# Fitting an antibody to the helical face of a bacterial ABM domain

The antibody Fv studied here covers a mostly helical surface of a bacterial ABM domain-containing protein and reaches onto the neighbouring strands and loops. That surface has an acidic stretch, an aromatic patch and several lysines and arginines. Every structure and binding effect described here is computed, not measured.

Target sequence: MLVRIVKMSFEPTKIEEFLANFETVKEKIRNFEGCNFLELYRDQNTTNIFFTYSYWNSEDDLNNYRHSDLFNSVWAKTKPMFNAKPEAWSVDKIASLK

Starting antibody: VH: EVQLVQSGAEVKKPGSSVKVSCKASGGSTDSLHASWVRQAPGQGLEWMGGILLIFDETNYAQKFQGRVTITADESTSTAYMELSSLRSEDTAVYYCARGLKLDGGFRPSWGQGTLVTVSS VL: NFMLTQPHSVSESPGKTVTISCTRSSGSIGRRPVYWYQQRPGSAPTTVIYRNNKRPSGVPDRFSGSIDSSSNSASLTISGLKTEDEADYYCQSYGSSSNEMVFGGGTKLTVL

Folding the sequences together gives this model.
Amino acid sequence: MLVRIVKMSFEPTKIEEFLANFETVKEKIRNFEGCNFLELYRDQNTTNIFFTYSYWNSEDDLNNYRHSDLFNSVWAKTKPMFNAKPEAWSVDKIASLK
Amino acid sequence: EVQLVQSGAEVKKPGSSVKVSCKASGGSTDSLHASWVRQAPGQGLEWMGGILLIFDETNYAQKFQGRVTITADESTSTAYMELSSLRSEDTAVYYCARGLKLDGGFRPSWGQGTLVTVSS
Amino acid sequence: NFMLTQPHSVSESPGKTVTISCTRSSGSIGRRPVYWYQQRPGSAPTTVIYRNNKRPSGVPDRFSGSIDSSSNSASLTISGLKTEDEADYYCQSYGSSSNEMVFGGGTKLTVL
């Protein structure tokens, strides 16, 4: 189980456009083969900062997504909305508590 | 139309370094992936490494690990590959391949290639 | 790690159809997108098929790509062969690491 964490910082004037776009693609991403979980978070204080958390069966599955038309079109459309370089981490889940 | 233009041919001595550039120009430059591939005379295509530009995530072929460095400058839409400790067997044409948005889809496009000759 | 195996050479007469195979040694061919490149002598590769079966603008529709899960292979099919189709053809897929391109050994196509 691979956890992919992405941090994004948006131009404030682009946030509504980002959220509208995410609504159109979120189910396509969640239903991509090998994806088990997808959530979008917004920082409560610095409200132009967002995070996605997604779970993938394997790194191979995440890499299939990265080379898909879905990934390429989503990120090409979203990239102009950023006001800072996004960051991402692929991490192992070490512990999970209810 | 988006084109990939690489820096010119170079002649290098063993033990030196070379840095090859690959600039995307014309039209959209929303490339997400950039890879460097070389071809020795009479040989096939050999992947050296690549970068996922949006996150600056690099991966290198084990054969080149420690000798190759791949970087990008998004402000100029240019990717770079630097190969150090050159040997005669590094004589090859070095290609960049970048995923570009063309005709409504993303597909690899290739630069014209950069000949690097390593000789004493 | 895996290999992509192509025939070293293929030949066929003008106007006929040729199929170039690309067999993956481990893991499913269908899990990763497959690309096909044409390389003429002295020139850079050009993409003739991307993402298994998609054709770039300007590539003739006589070029097609397919995936066969049962043989764990991809194929490039060129119908209505022309002498200008003489070239080396490489298949490519992605490996375990992000951005790792894995190339087949290449196939020299001769149009007789």

Numbering is sequential along each chain and follows no antibody scheme. At the start, heavy-chain L32, I54 and F55 gather around target W75. Heavy-chain D56, E57 and E74 pair with basic target residues, while light-chain R31, R32 and R51 pair with acidic ones. Each mutant is compared with the template, the best design so far, which is initially the starting antibody.

## CDR-H1 and CDR-L3

Is heavy-chain S31R a neutral change as far as binding goes? No, it is predicted to be highly detrimental. The serine, in CDR-H1, has no lasting contact with the target, yet with arginine there the complex cannot be modelled reliably. A long, charged side chain may be hard to accommodate beside heavy-chain L32, but the contacts do not explain the loss.

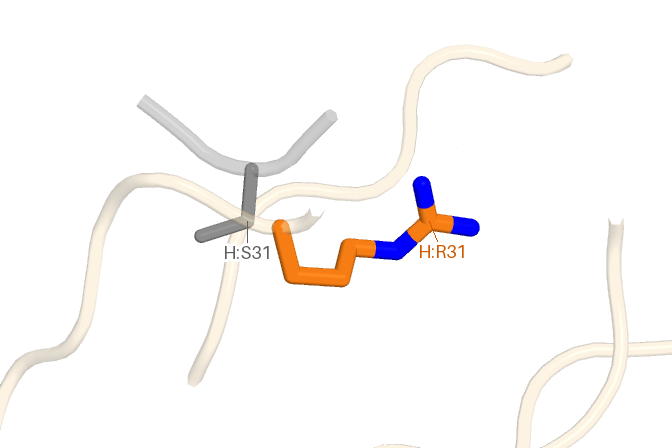
Heavy-chain S31R is overlaid on the template's pose, with the old side chain gray and the new one orange; target residues, blue in close-ups, are too distant to appear here. Dashes in these pictures mark polar contacts in a single prediction; the text goes by what most predictions agree on, which may be fewer bonds.

Which word suits the predicted binding of the light-chain Y94H mutant, stronger or weaker? Neither, as it is about equal. Tyrosine in CDR-L3 rests against target H67, and histidine does the same, which suggests that a smaller ring is enough. Light-chain R32 adds contacts with target N64 and the backbone of target D60, to no clear benefit. The template keeps its tyrosine.

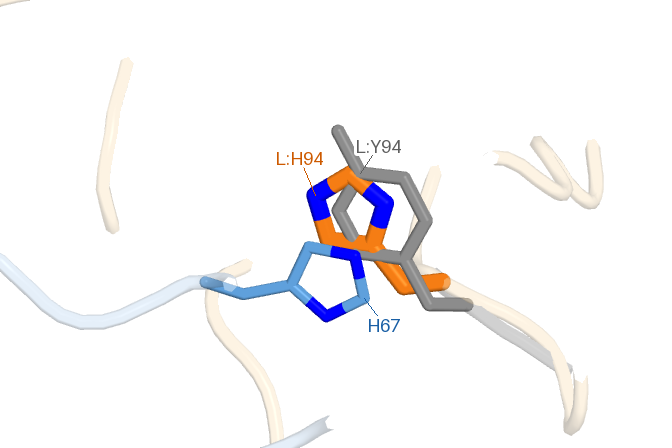
Light-chain Y94H is shown beside target H67.

## CDR-H2 and CDR-H3

Does heavy-chain L53Q/F55W reduce the antibody's affinity for the target? Yes, it reduces the predicted affinity. In the template's CDR-H2, L53 hydrogen-bonds through its backbone to target K85, and F55 nestles among target V6, W75, P86, E87 and A88. The mutant has no trustworthy pose, and this pair alone cannot show whether the polar glutamine or the larger ring is responsible. Neither edit is kept.

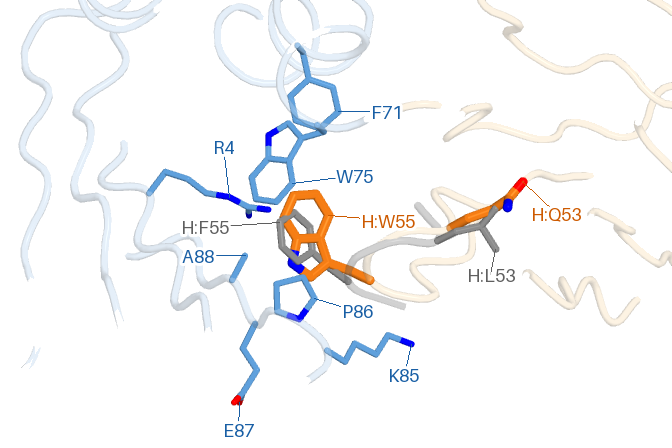
Heavy-chain L53Q/F55W is shown with target R4, F71, W75 and K85 through A88.

Would dropping heavy-chain F106W from the panel mean missing a better binder? Yes, it is predicted to bind better, and it becomes the template. Phenylalanine in CDR-H3 touches only target N72. Tryptophan lies along the helix, against target D69, N72, S73 and A76, and hydrogen-bonds to S73. Its broader ring, which carries an NH donor, plausibly suits this partly polar surface. Light-chain R32 also settles against target N64.

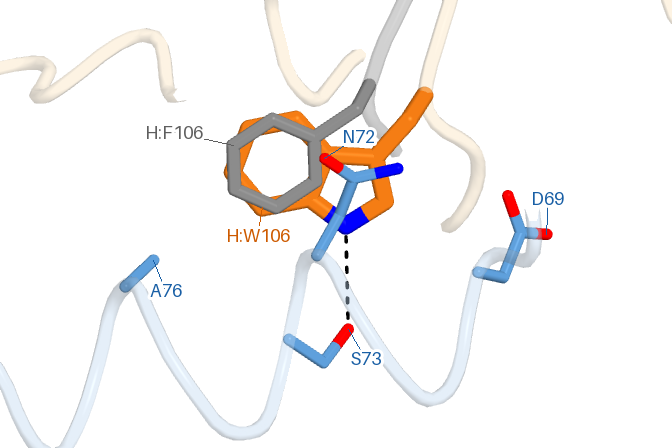
Heavy-chain F106W is shown with target D69, N72, S73 and A76.

## Around target R66

If heavy-chain E57Q is made, does binding suffer? Yes, predicted binding suffers greatly. This CDR-H2 glutamate forms salt bridges with target R4 and R66 in the template, and the mutant cannot be placed on the target with confidence. Glutamine has nearly the same size and shape, so the missing negative charge is the likely cause. The glutamate stays.

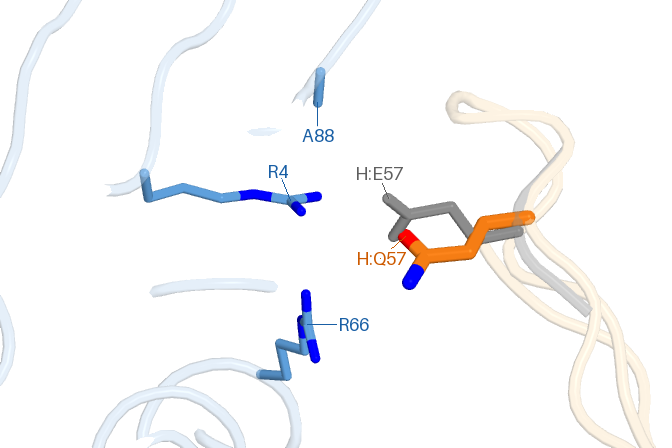
Heavy-chain E57Q is overlaid on the template's pose near target R4, R66 and A88.

Is heavy-chain L52K neutral for binding? No, it is computed to be very harmful. The CDR-H2 leucine sits against target F71, whereas the lysine mutant yields no dependable pose. Lysine probably fits poorly because it brings a positive charge to a nonpolar contact, with target R66 close by. The template is unchanged.

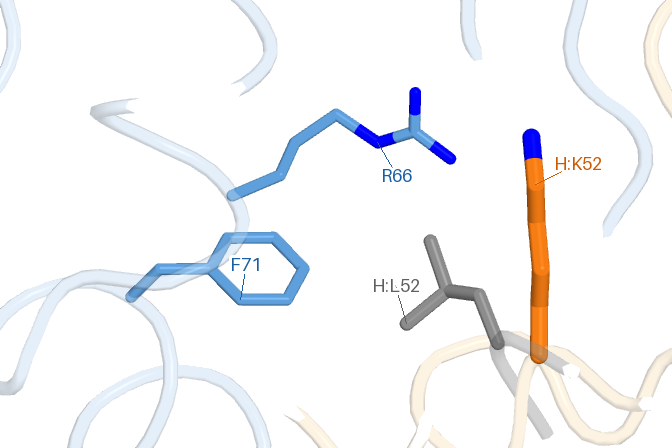
Heavy-chain L52K is shown with target R66 and F71.

Is binding stronger or weaker with light-chain S98E? It is predicted to be far weaker. The CDR-L3 serine hydrogen-bonds to target R66, and with glutamate the antibody's placement becomes uncertain. An acid might seem a natural partner for arginine, but target E59 is also nearby, so repulsion or extra length could outweigh the attraction. The serine is retained.

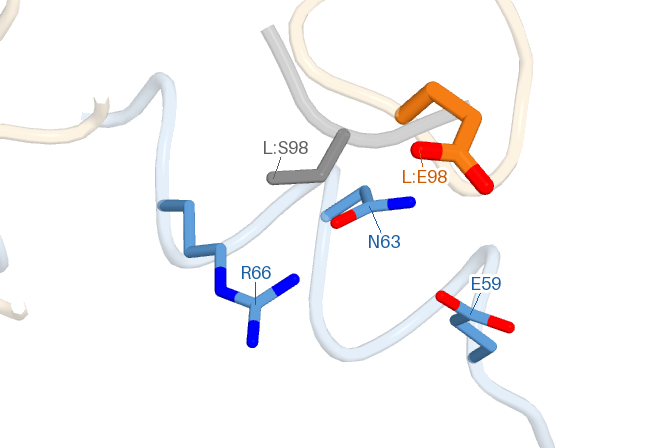
Light-chain S98E is overlaid on the template's pose near target E59, N63 and R66.

## The heavy-chain loops on either side of target W75

Does heavy-chain G105A lower affinity for the target? No, it leaves the predicted affinity about as it is. Neither glycine nor alanine at this CDR-H3 position holds a contact with the target, so the added methyl group seems to be simply tolerated. Elsewhere, heavy-chain H33 meets target R66, and backbone hydrogen bonding to target N63 passes from light-chain S96 to light-chain G95 and S97. The edit is not carried forward.

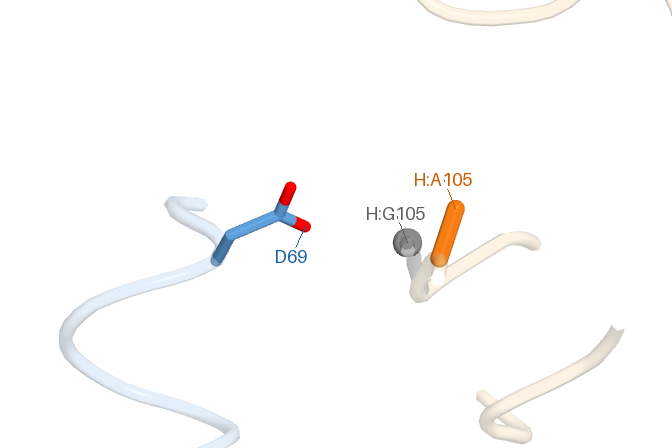
Heavy-chain G105A is shown near target D69.

Would leaving out heavy-chain L53E/G99L mean overlooking a better binder? Yes, its predicted binding is better, and both edits enter the template. Glutamate in CDR-H2 preserves the hydrogen bond to target K85, which comes from the antibody's backbone. In CDR-H3, leucine just grazes target N72, where glycine has no stable contact. The acid may complement the target's lysines, or the leucine may steady its loop, but the contacts explain little and neither edit can take the credit alone.

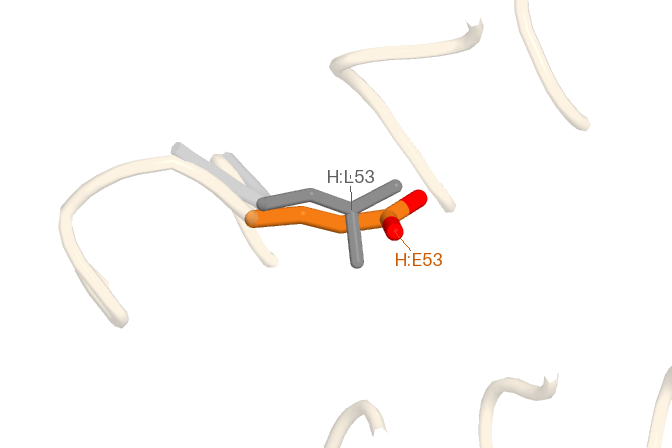
Heavy-chain L53E is shown with no target residue near enough to draw.

If heavy-chain W106F is made, does binding suffer? No, it is expected to hold steady. The tryptophan's contact with target A76 and its hydrogen bond to target S73 disappear, as does the bond from light-chain R32 to the backbone of target D60. However, phenylalanine now reaches target D69, N72 and S73, and its backbone hydrogen-bonds to D69. It covers more than it does in the starting antibody, so tryptophan's advantage appears to depend on the surrounding sequence. Tryptophan remains in the template.

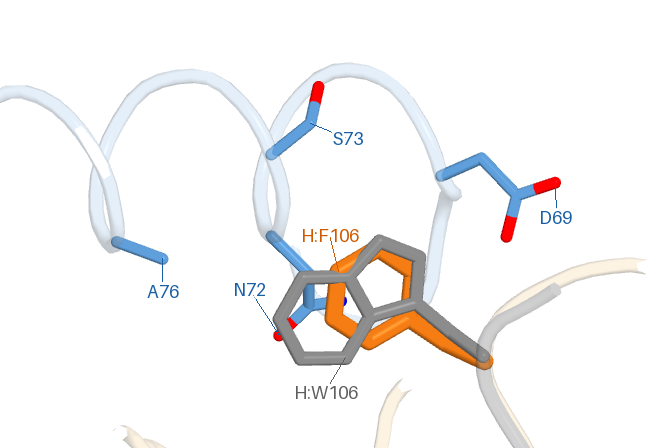
Heavy-chain W106F is shown with target D69, N72, S73 and A76.

Is heavy-chain F55W, on its own, a neutral change? Yes, it is about neutral for predicted binding, and phenylalanine stays. Tryptophan retains target W75, P86 and A88 but gives up V6 and E87. Its surroundings adjust too: among other shifts, heavy-chain E57 loses its salt bridge to target R4, while heavy-chain I54 gains target F71 and the light chain gains contacts with target H67. These trades may cancel out. The result casts suspicion on heavy-chain L53Q in the earlier pair, though the template has changed since then.

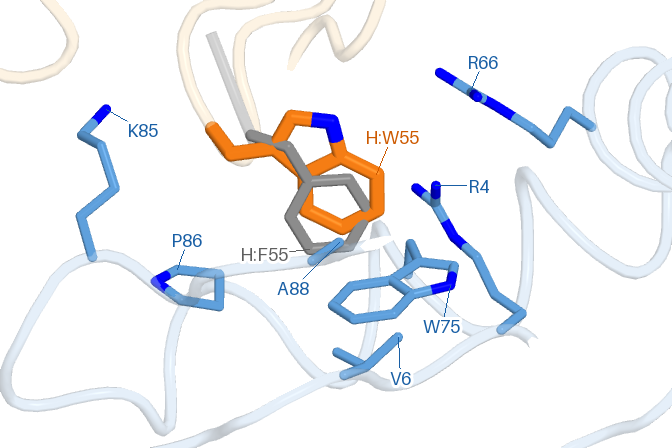
Heavy-chain F55W is shown among target R4, V6, R66, W75, K85, P86 and A88.

Which describes binding with heavy-chain W106N, stronger or weaker? Much weaker, in the prediction. Where tryptophan spans target D69, N72, S73 and A76, asparagine makes no persistent contact, and the antibody shifts on the target. Heavy-chain L32 parts from target W75, heavy-chain H33 from target N72, and light-chain R31 from target D60. A short, polar side chain apparently cannot brace CDR-H3 against the helix. The edit is set aside.

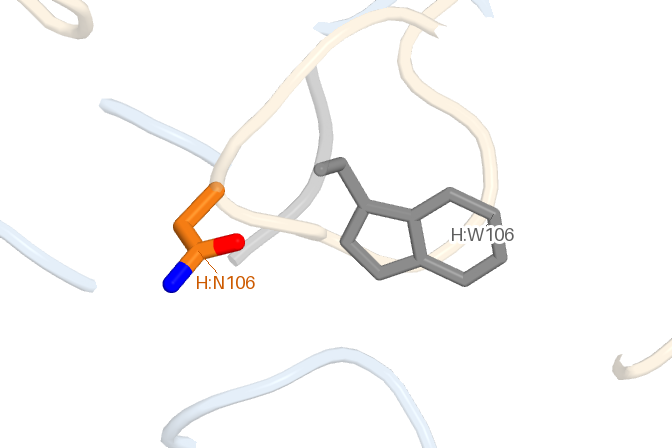
Heavy-chain W106N is shown with the template overlaid on the mutant's pose and no target residue near enough to draw.

Does heavy-chain W106L reduce affinity? No, the computed affinity is much the same. Leucine lies against target S68, D69 and N72, without the tryptophan's reach to target S73 and A76. Heavy-chain H33 and L99 pick up target H67, while the links from heavy-chain H33 to target N72 and from light-chain R51 to target D69 lapse. Leucine is close to asparagine in size, so nonpolar surface seems to matter more here than size or aromaticity. The template keeps tryptophan.

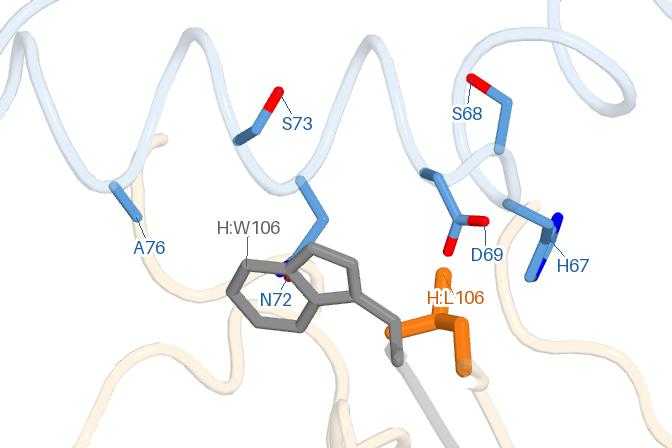
Heavy-chain W106L is shown with target H67, S68, D69, N72, S73 and A76.

## CDR-L3 at the acidic stretch

Would skipping light-chain S96G mean passing over a better binder? Yes, it is modelled to bind better, and it becomes the template. The serine's backbone hydrogen-bonds to target N63, and the glycine's backbone reaches target D60 as well. Glycine allows backbone angles that other residues resist, which may let the loop fit the helix more closely. The wider changes are mixed: heavy-chain H33 and L99 gain target H67 and heavy-chain L52 gains target R66, while light-chain R31 and R32 lose some polar contacts with target D60 and N64.

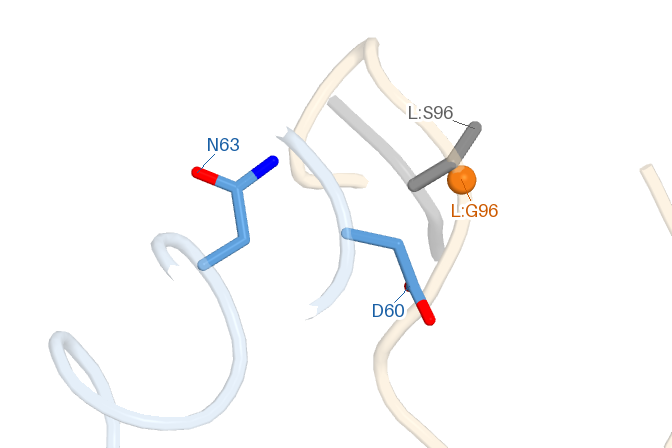
Light-chain S96G is shown with target D60 and N63.

## Along the target from R66 to P86

If heavy-chain L32R/light-chain R51E is made, does binding suffer? Yes, predicted binding suffers badly. The heavy-chain leucine fits against target F71, N72 and W75. Its replacement touches target W75 and A76 and hydrogen-bonds to the W75 backbone, but brings a positive charge close to target K79. In CDR-L2, the original arginine skims target H67, S68 and D69, while glutamate holds no contact. The light chain also gains and loses contacts along the acidic stretch. Charge repulsion is plausible at either edited site, so the blame cannot be assigned. Neither edit is kept.

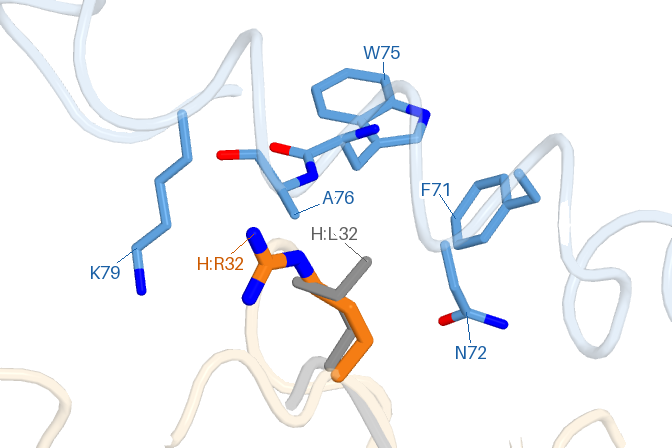
Heavy-chain L32R is shown with target F71, N72, W75, A76 and K79.

Is heavy-chain L32I/E53F neutral as far as binding goes? No, it is predicted to be strongly detrimental. Isoleucine keeps target F71 and W75 but loses N72, and phenylalanine preserves the backbone bond to target K85. Light-chain R32 loses target D61, and light-chain G96 loses target D60 as light-chain R31 gains it. These modest changes hardly explain so large a drop. Isoleucine's different branching or the removal of an acid may contribute, but the pair does not separate them. The template stands.

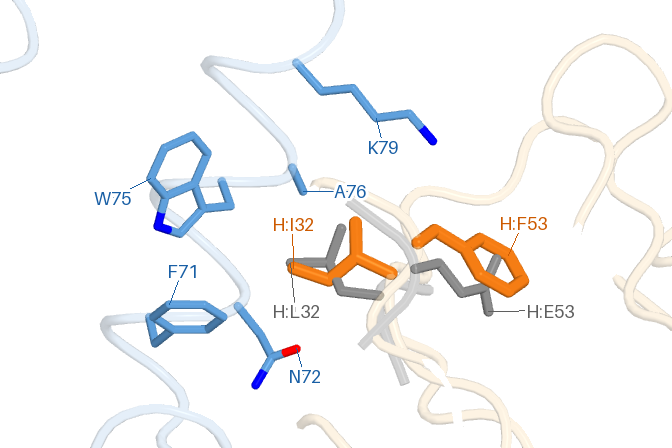
Heavy-chain L32I/E53F is shown with target F71, N72, W75, A76 and K79.

Does the heavy-chain H33Q mutant bind more strongly or more weakly? Neither, as its predicted binding is about level. Like histidine, glutamine in CDR-H1 hydrogen-bonds to the backbone of target R66. It exchanges packing against target R66 and H67 for a hydrogen bond to target N72, while heavy-chain L32 slips off target F71. The shared ability to donate a hydrogen bond may be what matters here. Histidine stays.

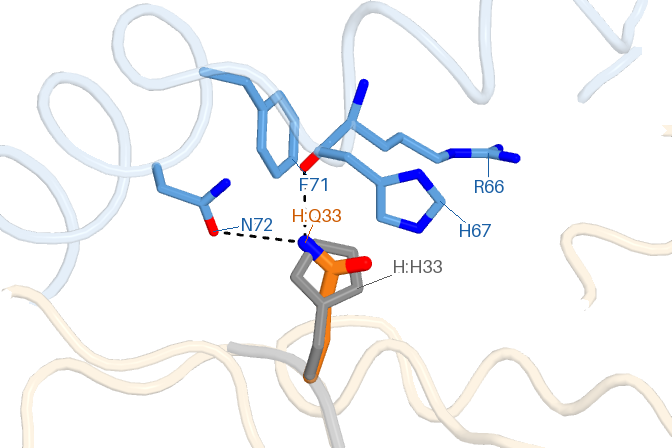
Heavy-chain H33Q is shown with target R66, H67, F71 and N72.

Does heavy-chain I54W reduce affinity for the target? Yes, the predicted affinity falls sharply. The CDR-H2 isoleucine tucks against target W75, K79 and P86, with a backbone hydrogen bond to target K85. Tryptophan touches target K79, F82, K85 and P86 but loses both W75 and that bond. Heavy-chain E53 and D56 also lose contacts with target K85, and heavy-chain F55 leaves target V6. The bulky ring probably pries the loop out of position, and new light-chain contacts with target D60 and D69 do not make up for it. Isoleucine is retained.

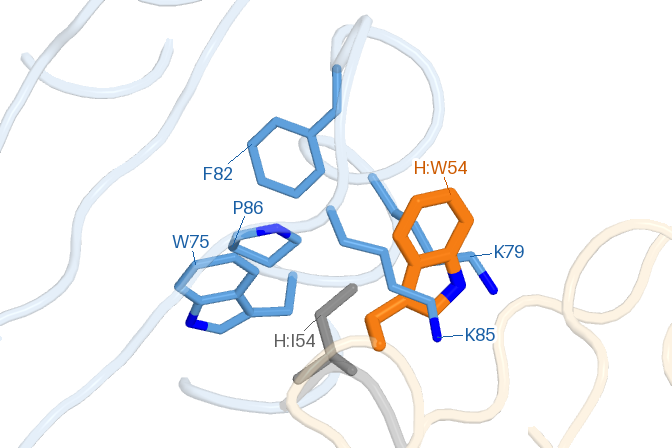
Heavy-chain I54W is shown with target W75, K79, F82, K85 and P86.

## The whole interface

The best design overall carries heavy-chain L53E/G99L/F106W and light-chain S96G. It is predicted to bind far better than the starting antibody, and its interface is modelled with confidence.

Final antibody: VH: EVQLVQSGAEVKKPGSSVKVSCKASGGSTDSLHASWVRQAPGQGLEWMGGILEIFDETNYAQKFQGRVTITADESTSTAYMELSSLRSEDTAVYYCARLLKLDGGWRPSWGQGTLVTVSS VL: NFMLTQPHSVSESPGKTVTISCTRSSGSIGRRPVYWYQQRPGSAPTTVIYRNNKRPSGVPDRFSGSIDSSSNSASLTISGLKTEDEADYYCQSYGGSSNEMVFGGGTKLTVL

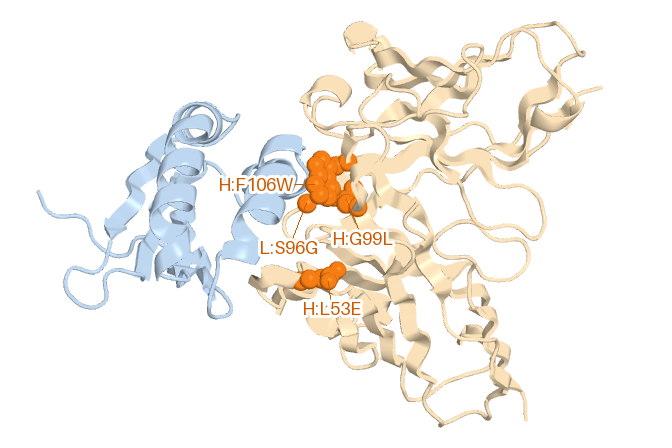
The whole final complex is shown with the target pale blue, the antibody pale orange and the side chains that differ from the start as orange spheres.

The predictions favor a closely fitted nonpolar centre, with heavy-chain L32, L52, I54 and F55 covering target F71, W75 and P86. Heavy-chain position 106 needs a sizeable hydrophobic side chain against the helix: tryptophan serves well, and phenylalanine or leucine does about equally once heavy-chain L53E/G99L is present.

Around that centre, they favor complementary charges. Heavy-chain E57 faces target R4 and R66, heavy-chain D56 and E74 face the target's lysines, and light-chain R31 and R32 face the acids around target D60 and D61. Glycine is preferred to serine at light-chain position 96, where the backbone makes the contact. There is some latitude for heavy-chain H33Q, F55W and G105A and for light-chain Y94H.

The predictions argue against neutralizing heavy-chain E57, placing a positive charge at heavy-chain position 31 or 52, enlarging heavy-chain I54 to tryptophan, putting a small polar residue at heavy-chain position 106, or replacing light-chain S98 with glutamate. Both pairs that alter heavy-chain L32 also fare very poorly, so leucine is the cautious choice there, although no mutant tests that position alone.